Client: What surface does this minibinder cover on its target, phosphoglycerate mutase from Sporomusaceae?

Target: MRIGLIRHFEVECPHKWMMSAKEFSEWVNLYDGSPIKIMDLIIEQGTWEKCYCSNLSRTIETAQHIYRGDITKSELIREVPISPAFDSKIKLPYIFWLLAGRLAWLSSQQSQLESIKQTRDRVKRFISSILEEDNVLIVTHGFLMLQIKEQLINMGFRGDEFKKAKYGKVYVFERSQ

Starting binder: MSEKAKKVYDSFDDSQKEMLHRFRKIIFKFLGLKENEEYTEKQLKAFADFLDKFKKEAEDKFL

Here is the predicted structure of the unmutated complex.
Amino acid sequence: MRIGLIRHFEVECPHKWMMSAKEFSEWVNLYDGSPIKIMDLIIEQGTWEKCYCSNLSRTIETAQHIYRGDITKSELIREVPISPAFDSKIKLPYIFWLLAGRLAWLSSQQSQLESIKQTRDRVKRFISSILEEDNVLIVTHGFLMLQIKEQLINMGFRGDEFKKAKYGKVYVFERSQ
Amino acid sequence: MSEKAKKVYDSFDDSQKEMLHRFRKIIFKFLGLKENEEYTEKQLKAFADFLDKFKKEAEDKFL
């Protein structure tokens, strides 16, 4: 079984370096609705027999640009949601909110809509639902791709190493049987 | 500040200027740049480049 993982193209979203908790929440919503920067990506015709994307527009748009054929949407491969780890009117660097939010997710804190266990469970459900298929292209999100990679390795897949997903790169994983 | 440095500074938006005001000592030390009484063009360009790289690294890791 062969799986390709690719991150959606870069989002064009205005930002401020310094944000309150409320401004960070608003920025996350703006980011989720923002257009992508189209890249010239060459996908070999006939390499991928099936394509999945998440229910978020940035993956749908990316998949439509790079894949010729039917694209199946799945909520199970949507990005891990992020919320402010705590309420604050003090403006902090938005990268602090990103780091703190992912640490809160790792610790299953109630500030986040989704815990690490819930993320891992939906990733397992998604991968299990596609195990009867082959040559599957998955257009998803940078942080979720790390969770998908972890699960694929745990299920006996071997493939490309990455610690953070680059734009425009397909990461290939394979398993016998 | 020189005319070249002023052009770079004036190209910053308000939040980039706030980052510079709050974090210049830490960032310049990290970049191996000396603190001056006035900003130089070199310092301001290095600061802007650092912010761009820092943004990309953090978003690649957490988004």
């Amino acid at each position: 079984m062969r799986i390709g993982l690719i991150r959606h193209f870069e989002v064009e979203c205005p930002h401020k370096w310094m944000m309150s908790a409320k401004e960070f929440s608003e920025w996350v919503n703006l980011y989720d609705g923002s257009p992508i920067k189209i890249m010239d990506l060459i996908i070999e015709q006939g390499t991928w027999e099936k394509c999945y994307c998440s229910n978020l527009s940035r993956t749908i748009e990316t998949a439509q640009h790079i894949y010729r054929g039917d694209i199946t949407k799945s909520e199970l491969i949507r990005e891990v949601p992020i919320s402010p780890a705590f309420d604050s009117k003090i403006k902090l660097p938005y990268i602090f909110w990103l780091l703190a939010g992912r640490l809160a997710w790792l610790s299953s804190q109630q500030s986040q809509l989704e815990s690490i266990k819930q993320t891992r469970d939906r990733v397992k459900r998604f991968i299990s639902s596609i195990l009867e298929e082959d040559n599957v292209l998955i257009v998803t999100h940078g942080f979720l791709m790390l969770q998908i990679k972890e699960q694929l390795i745990n299920m006996g897949f071997r493939g490309d190493e990455f610690k953070k997903a680059k734009y425009g790169k397909v990461y290939v994983f394979e398993r016998s049987q | 500040m020189s005319e070249k440095a002023k052009k770079v500074y004036d190209s910053f938006d308000d939040s980039q200027k706030e980052m510079l005001h709050r974090f210049r000592k830490i960032i310049f030390k990290f970049l191996g740049l000396k603190e001056n009484e006035e900003y130089t063009e070199k310092q301001l360009k290095a600061f802007a480049d650092f912010l761009d790289k820092f943004k990309k690294e953090a978003e690649d890791k957490f988004l």

Consultant: The binder's second and third helices cover a largely hydrophobic patch formed by the target's Trp17, Met18, Pro93 and Ile95. Its C-terminal end reaches the target's Tyr94, Leu98 and Leu99 and the positively charged Arg7, Arg102 and Lys164. All structures and binding effects here are computed, not measured, and may be mistaken.

Client: Would F54L+E57K+E59V in the binder's third helix disrupt binding?

Consultant: Yes, predicted binding weakens, and no reliable pose emerges. Originally, binder Phe54 rests on target Trp17 and Ile95, Glu57 pairs with target Lys164, and Glu59 hydrogen-bonds to target Tyr94. Reversing one charge and removing another could both hurt, but their effects cannot be separated.

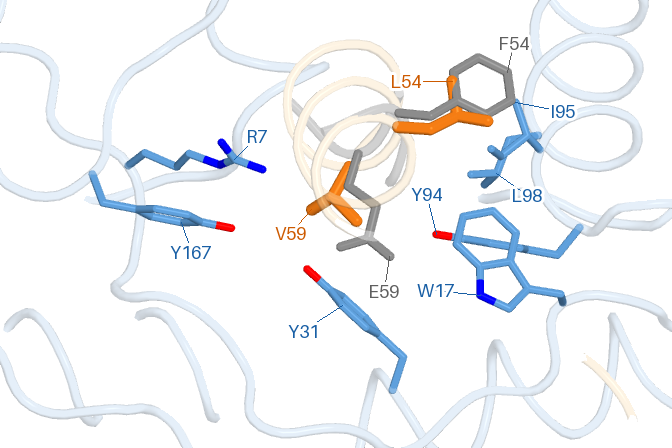
E59V and F54L near target Arg7, Trp17, Tyr94 and Ile95, with old side chains gray, new ones orange and target residues blue. Only one of the repeated predictions is pictured each time, with dashes for its possible hydrogen bonds; the text follows the consensus of the predictions, so the two can differ.

Client: Would F54I likely compromise the binder's hold?

Consultant: Unlikely; the modelled hold tightens, making this the current lead. Isoleucine touches target Trp17 and Ile95 just as phenylalanine does, so the smaller, branched side chain may simply fit better.

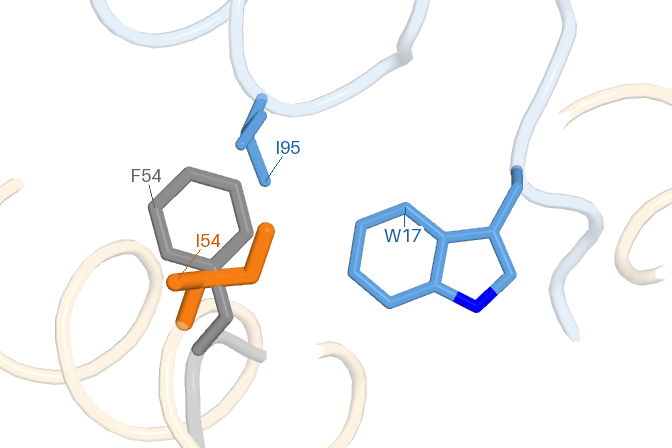
F54I beside target Trp17 and Ile95.

Client: Does adding Q16E+M19D+A48V reduce affinity?

Consultant: No, predicted affinity rises, and all three carry forward. In the binder's second helix, Gln16 only grazes target Trp17, whereas Glu16 meets target Met18 and forms a salt bridge with Lys91. Binder position 19 trades target Trp17, Met18 and Pro93 for Ile90 and Lys91, hydrogen-bonding to the latter's backbone. The binder's Val48, Val8 and Phe12 newly contact target Trp17. Acids plausibly suit the lysine-bearing loop, though the credit is shared.

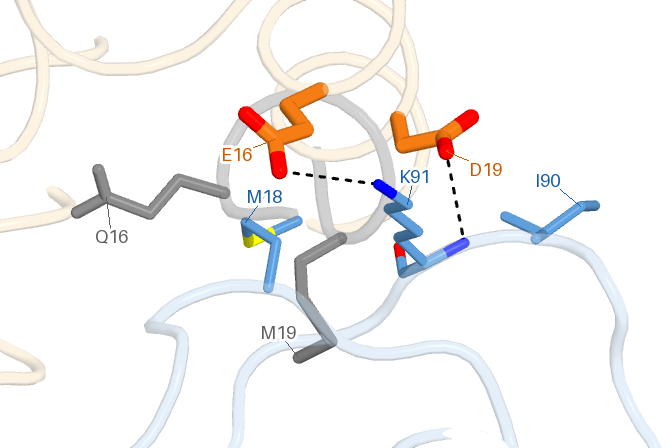
M19D and Q16E near target Met18, Ile90 and Lys91, with the old binder laid onto the new pose.

Client: Would F62L disrupt binding?

Consultant: Yes, severely, by prediction. Binder Phe62 lies against target Leu98, Leu99, Arg102 and Phe143. Leucine loses the Leu98 contact and a backbone hydrogen bond to Arg102 in this design, perhaps because it fills the hydrophobic site less fully.

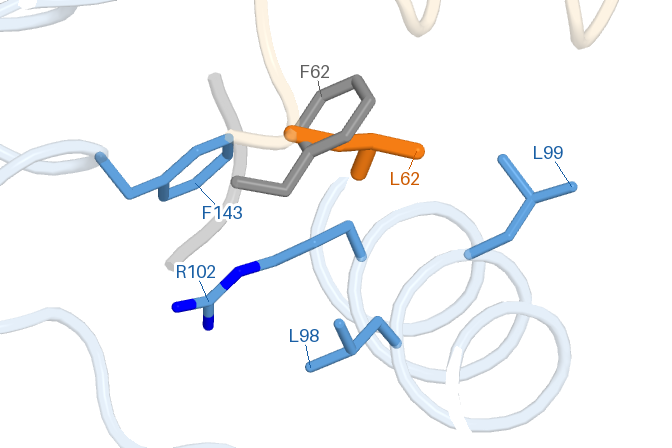
F62L among target Leu98, Leu99, Arg102 and Phe143.

Client: Would L33I+A46G+F62L likely compromise the hold?

Consultant: Yes, a weaker hold is expected. This time binder Leu62 keeps target Leu98 and the hydrogen bond but loses Phe143. Binder positions 33 and 46 have no lasting target contact before or after, so their part is unclear.

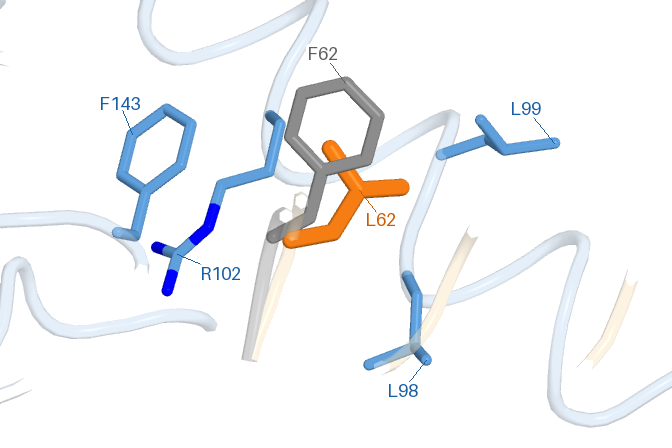
F62L with target Leu98, Leu99, Arg102 and Phe143.

Client: Does D19E+I54L+E59W reduce affinity?

Consultant: Yes, predicted affinity falls sharply, leaving no dependable pose. In the current lead, Asp19 bonds to target Lys91's backbone, Ile54 touches target Ile95, and Glu59 bonds to target Tyr94. A longer acid, a reshaped hydrophobe or a bulky ring could each upset that fit.

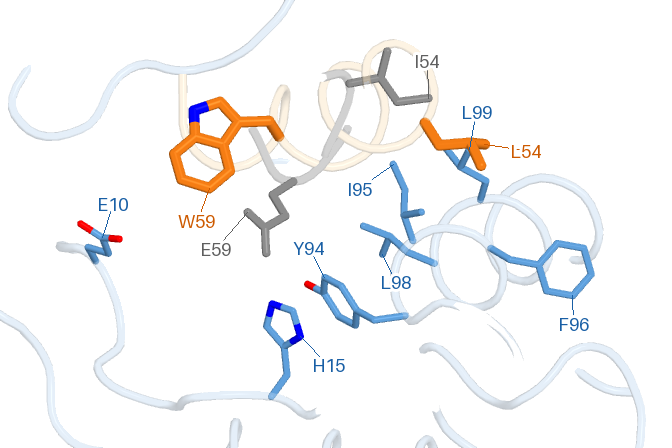
E59W and I54L laid onto the earlier pose, near target His15, Tyr94 and Ile95.

Client: Would D52P+E59M disrupt binding?

Consultant: Yes, modelled binding is far weaker, and the binder's placement becomes uncertain. Proline may distort the third helix where Asp52 meets target Trp17, while methionine is a poor replacement for glutamate as a hydrogen-bond partner of target Tyr94.

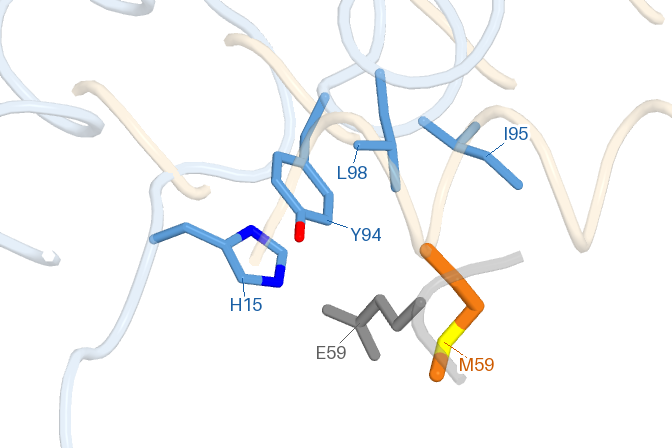
E59M laid onto the earlier pose, near target His15, Tyr94, Ile95 and Leu98.

Client: Would E59L alone likely loosen the hold?

Consultant: Yes, the predicted hold loosens greatly, with no trustworthy pose. This isolates binder Glu59, which both packs against and hydrogen-bonds to target Tyr94, while its backbone bonds to target Arg7. Leucine's side chain offers only packing, suggesting that the carboxylate matters.

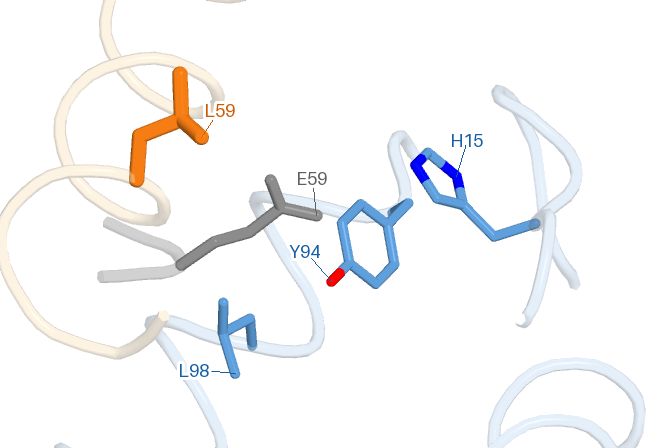
E59L laid onto the earlier pose, near target His15, Tyr94 and Leu98.

Client: Does D52G lower affinity?

Consultant: Yes, computed affinity drops steeply. Glycine gives up aspartate's contact with target Trp17 and may make the helix floppier. Elsewhere, binder Glu16 loses its salt bridge to target Lys91 and bonds instead to the backbone of Trp17 and Met18, apparently a poor exchange.

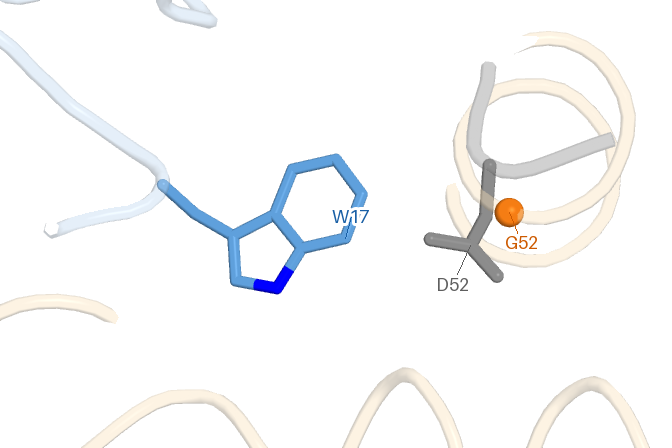
D52G beside target Trp17.

Client: Would F12Y+D19L+F62W disrupt binding?

Consultant: Yes, a large loss is predicted, without a clear pose. The substitutions add a hydroxyl where binder Phe12 covers target Trp17 and Met18, remove an acid beside target Lys91, and enlarge the ring against target Leu98 and Phe143. Any could be responsible.

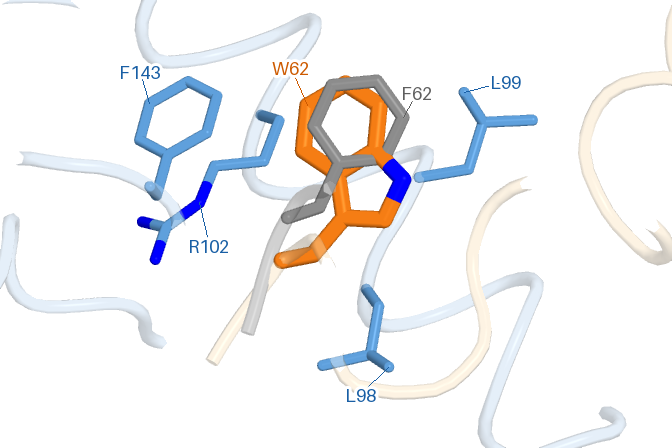
F62W among target Leu98, Leu99, Arg102 and Phe143.

Client: Would E16Q likely compromise the hold?

Consultant: Yes, the expected hold is much weaker, and the pose is unresolved. Glutamate touches target Met18 and pairs with Lys91. Glutamine has nearly the same shape but no charge, so the current lead seems to depend on that salt bridge.

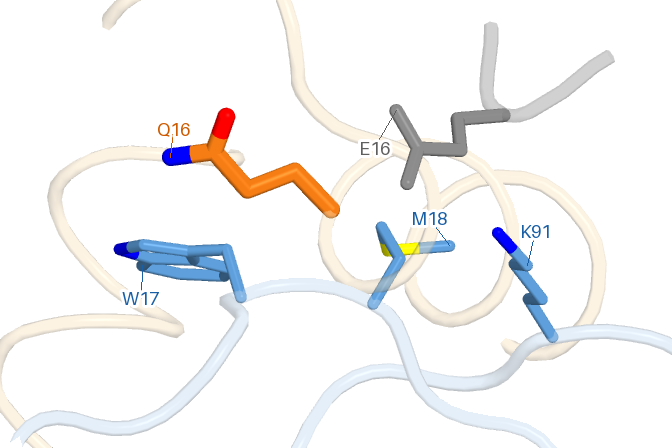
E16Q laid onto the earlier pose, near target Trp17, Met18 and Lys91.

Client: Does V8I+F12E+E16W reduce affinity?

Consultant: Yes, predicted affinity is far lower, with no settled pose. Binder Val8 and Phe12 both lean on target Trp17. Isoleucine stays hydrophobic, but Glu12 brings charge to that greasy patch, and Trp16 cannot form the salt bridge to target Lys91. Those two are plausible causes, though neither is isolated.

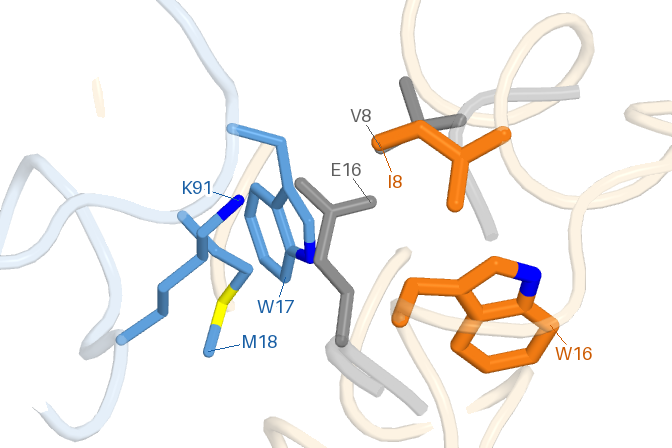
E16W and V8I near target Trp17, Met18 and Lys91.

Client: Would L51Y disrupt binding?

Consultant: Yes, modelled binding suffers badly, and no convincing pose remains. Binder Leu51 nestles against target Trp17 and Pro93, where there is probably little room for a larger ring with a polar tip.

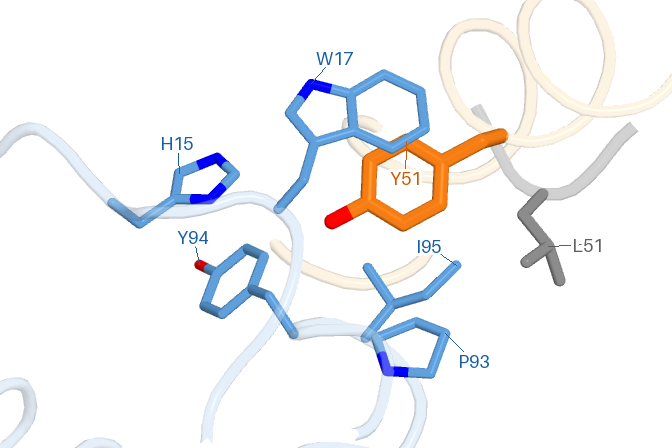
L51Y near target Trp17, Pro93 and Ile95.

Client: Would V48F+D60A likely weaken the hold?

Consultant: Yes, drastically in the prediction, which cannot place the binder reliably. Phenylalanine may crowd target Trp17, which valine already touches. Alanine removes the acid that pairs with target Arg7 and rests against Lys164. Either could explain the loss.

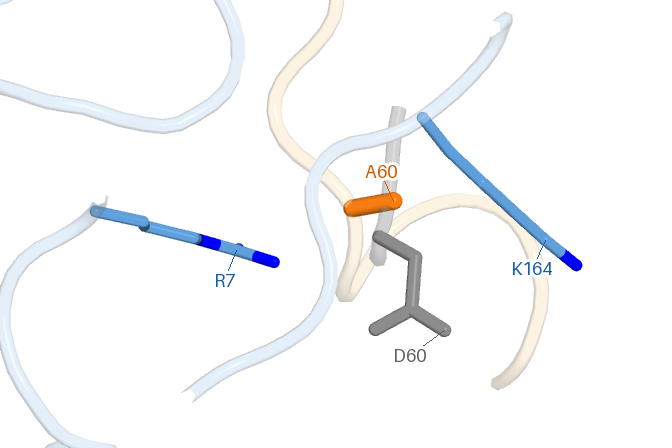
D60A laid onto the earlier pose, near target Arg7 and Lys164.

Client: Does V8I+K61I+F62L reduce affinity?

Consultant: No, it raises predicted affinity and becomes the current lead. Binder Ile8 stays on target Trp17, and Leu62 keeps all of phenylalanine's partners. Binder Lys61 lies against target Leu146, whereas Ile61 only brushes it, along with Gly142, Phe143, Lys163 and Lys164. Removing a positive charge near those lysines may help, but the contacts do not establish why this combination gains when F62L alone loses.

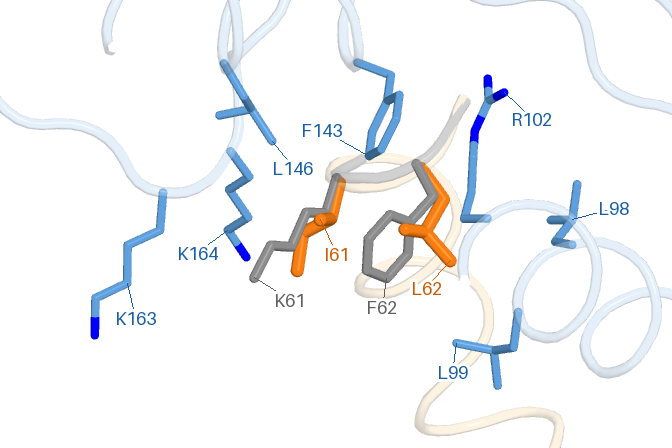
F62L and K61I near target Leu98, Arg102, Phe143, Leu146 and Lys164.

Client: Would F12M+F23N+L51I disrupt binding?

Consultant: Yes, computed binding is far poorer, with no credible pose. Three hydrophobic contacts change together: binder Phe12 on target Trp17 and Met18, Phe23 on target Leu92, Pro93 and Phe96, and Leu51 on target Trp17 and Pro93. Small, polar asparagine looks especially ill suited, although its share is unknown.

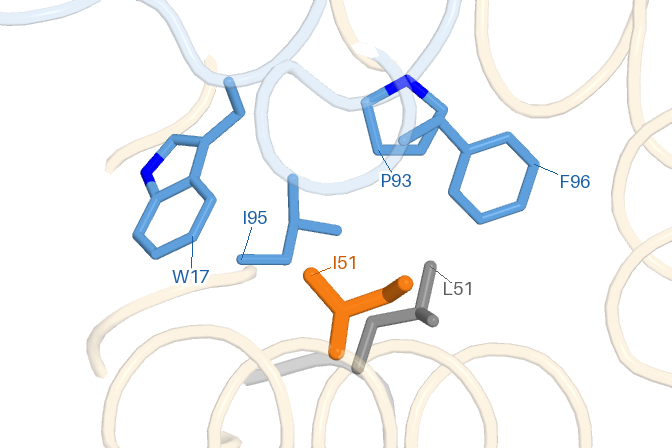
L51I near target Trp17, Pro93, Ile95 and Phe96.

Client: Would Q43E likely compromise the hold?

Consultant: Unlikely; the predicted hold stays about the same. Neither side chain at this third-helix position steadily touches the target, and the current lead keeps Gln43.

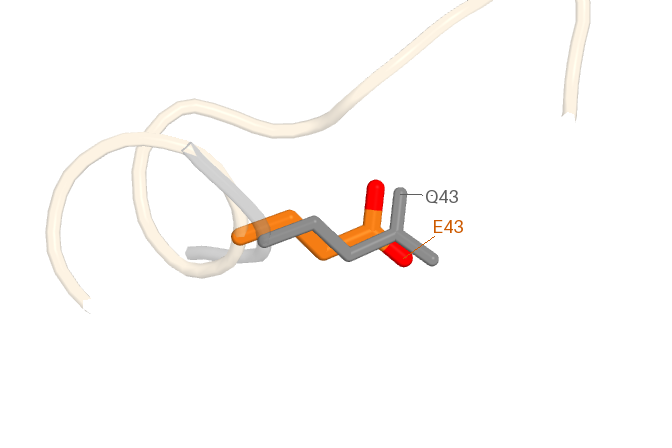
Q43E, with no target residue close enough to draw.

Client: Does E35D+D52E reduce affinity?

Consultant: No, expected affinity improves, and both carry forward. Binder Asp52 only skims target Trp17 in the current lead, while the longer glutamate packs against it and adds a hydrogen bond. Binder loop position 35 stays off the interface, so D52E is the likelier contributor, though it is not tested alone.

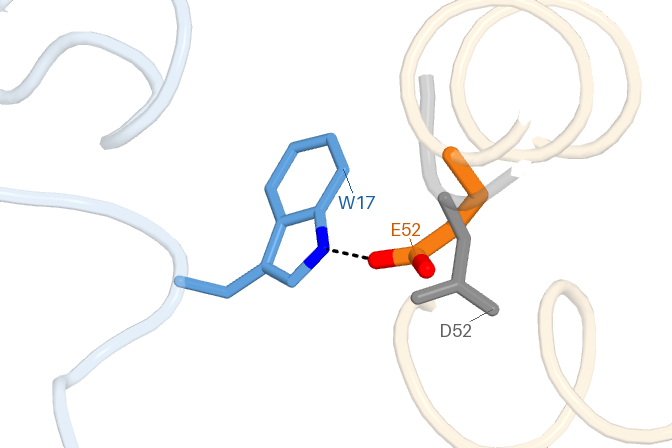
D52E beside target Trp17.

Client: Would F23M disrupt binding?

Consultant: Yes, predicted binding weakens greatly. Methionine still meets target Leu92, Pro93 and Phe96, so those contacts alone do not explain it. A flat, rigid ring may brace the interface better, since binder Asp19, Lys55 and Ile61 also lose some packing.

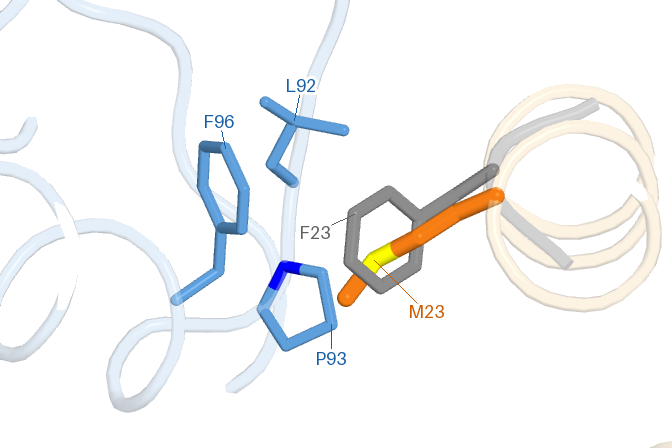
F23M against target Leu92, Pro93 and Phe96.

Client: Which design is best overall?

Consultant: The one carrying V8I+Q16E+M19D+E35D+A48V+D52E+F54I+K61I+F62L, which is predicted to bind far better than the starting binder.

Its sequence: MSEKAKKIYDSFDDSEKEDLHRFRKIIFKFLGLKDNEEYTEKQLKAFVDFLEKIKKEAEDILL

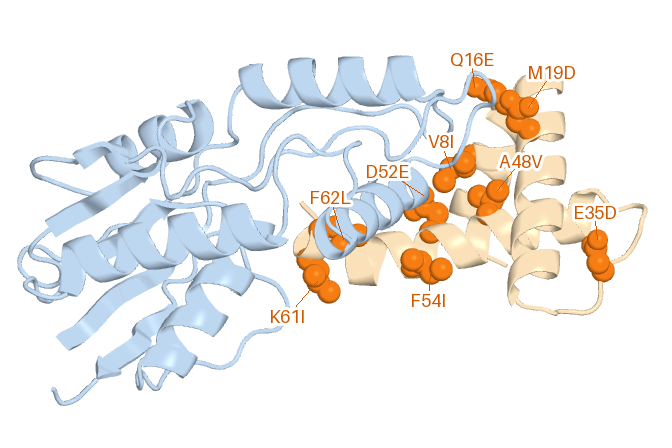
The final complex, with the target pale blue, the binder pale orange and side chains that differ from the start as orange spheres.

Client: What does this target want from a binder?

Consultant: The predictions favor surrounding target Trp17 with the binder's hydrophobic Ile8, Phe12, Val48 and Leu51, plus a hydrogen bond from Glu52, and setting an aromatic Phe23 against target Leu92, Pro93 and Phe96. They also favor well-placed binder acids: Glu16 and Asp19 at target Lys91, Glu59 at target Tyr94, and Asp60 at target Arg7. Isoleucine suits binder position 54. Position 62 takes a hydrophobic side chain, with leucine coming out ahead only alongside Ile8 and Ile61.

The clearest predicted warnings come from single substitutions in the binder: avoid neutralizing Glu16, making Glu59 hydrophobic, enlarging Leu51 to tyrosine, putting glycine at position 52, or trading the ring of Phe23 for a flexible chain.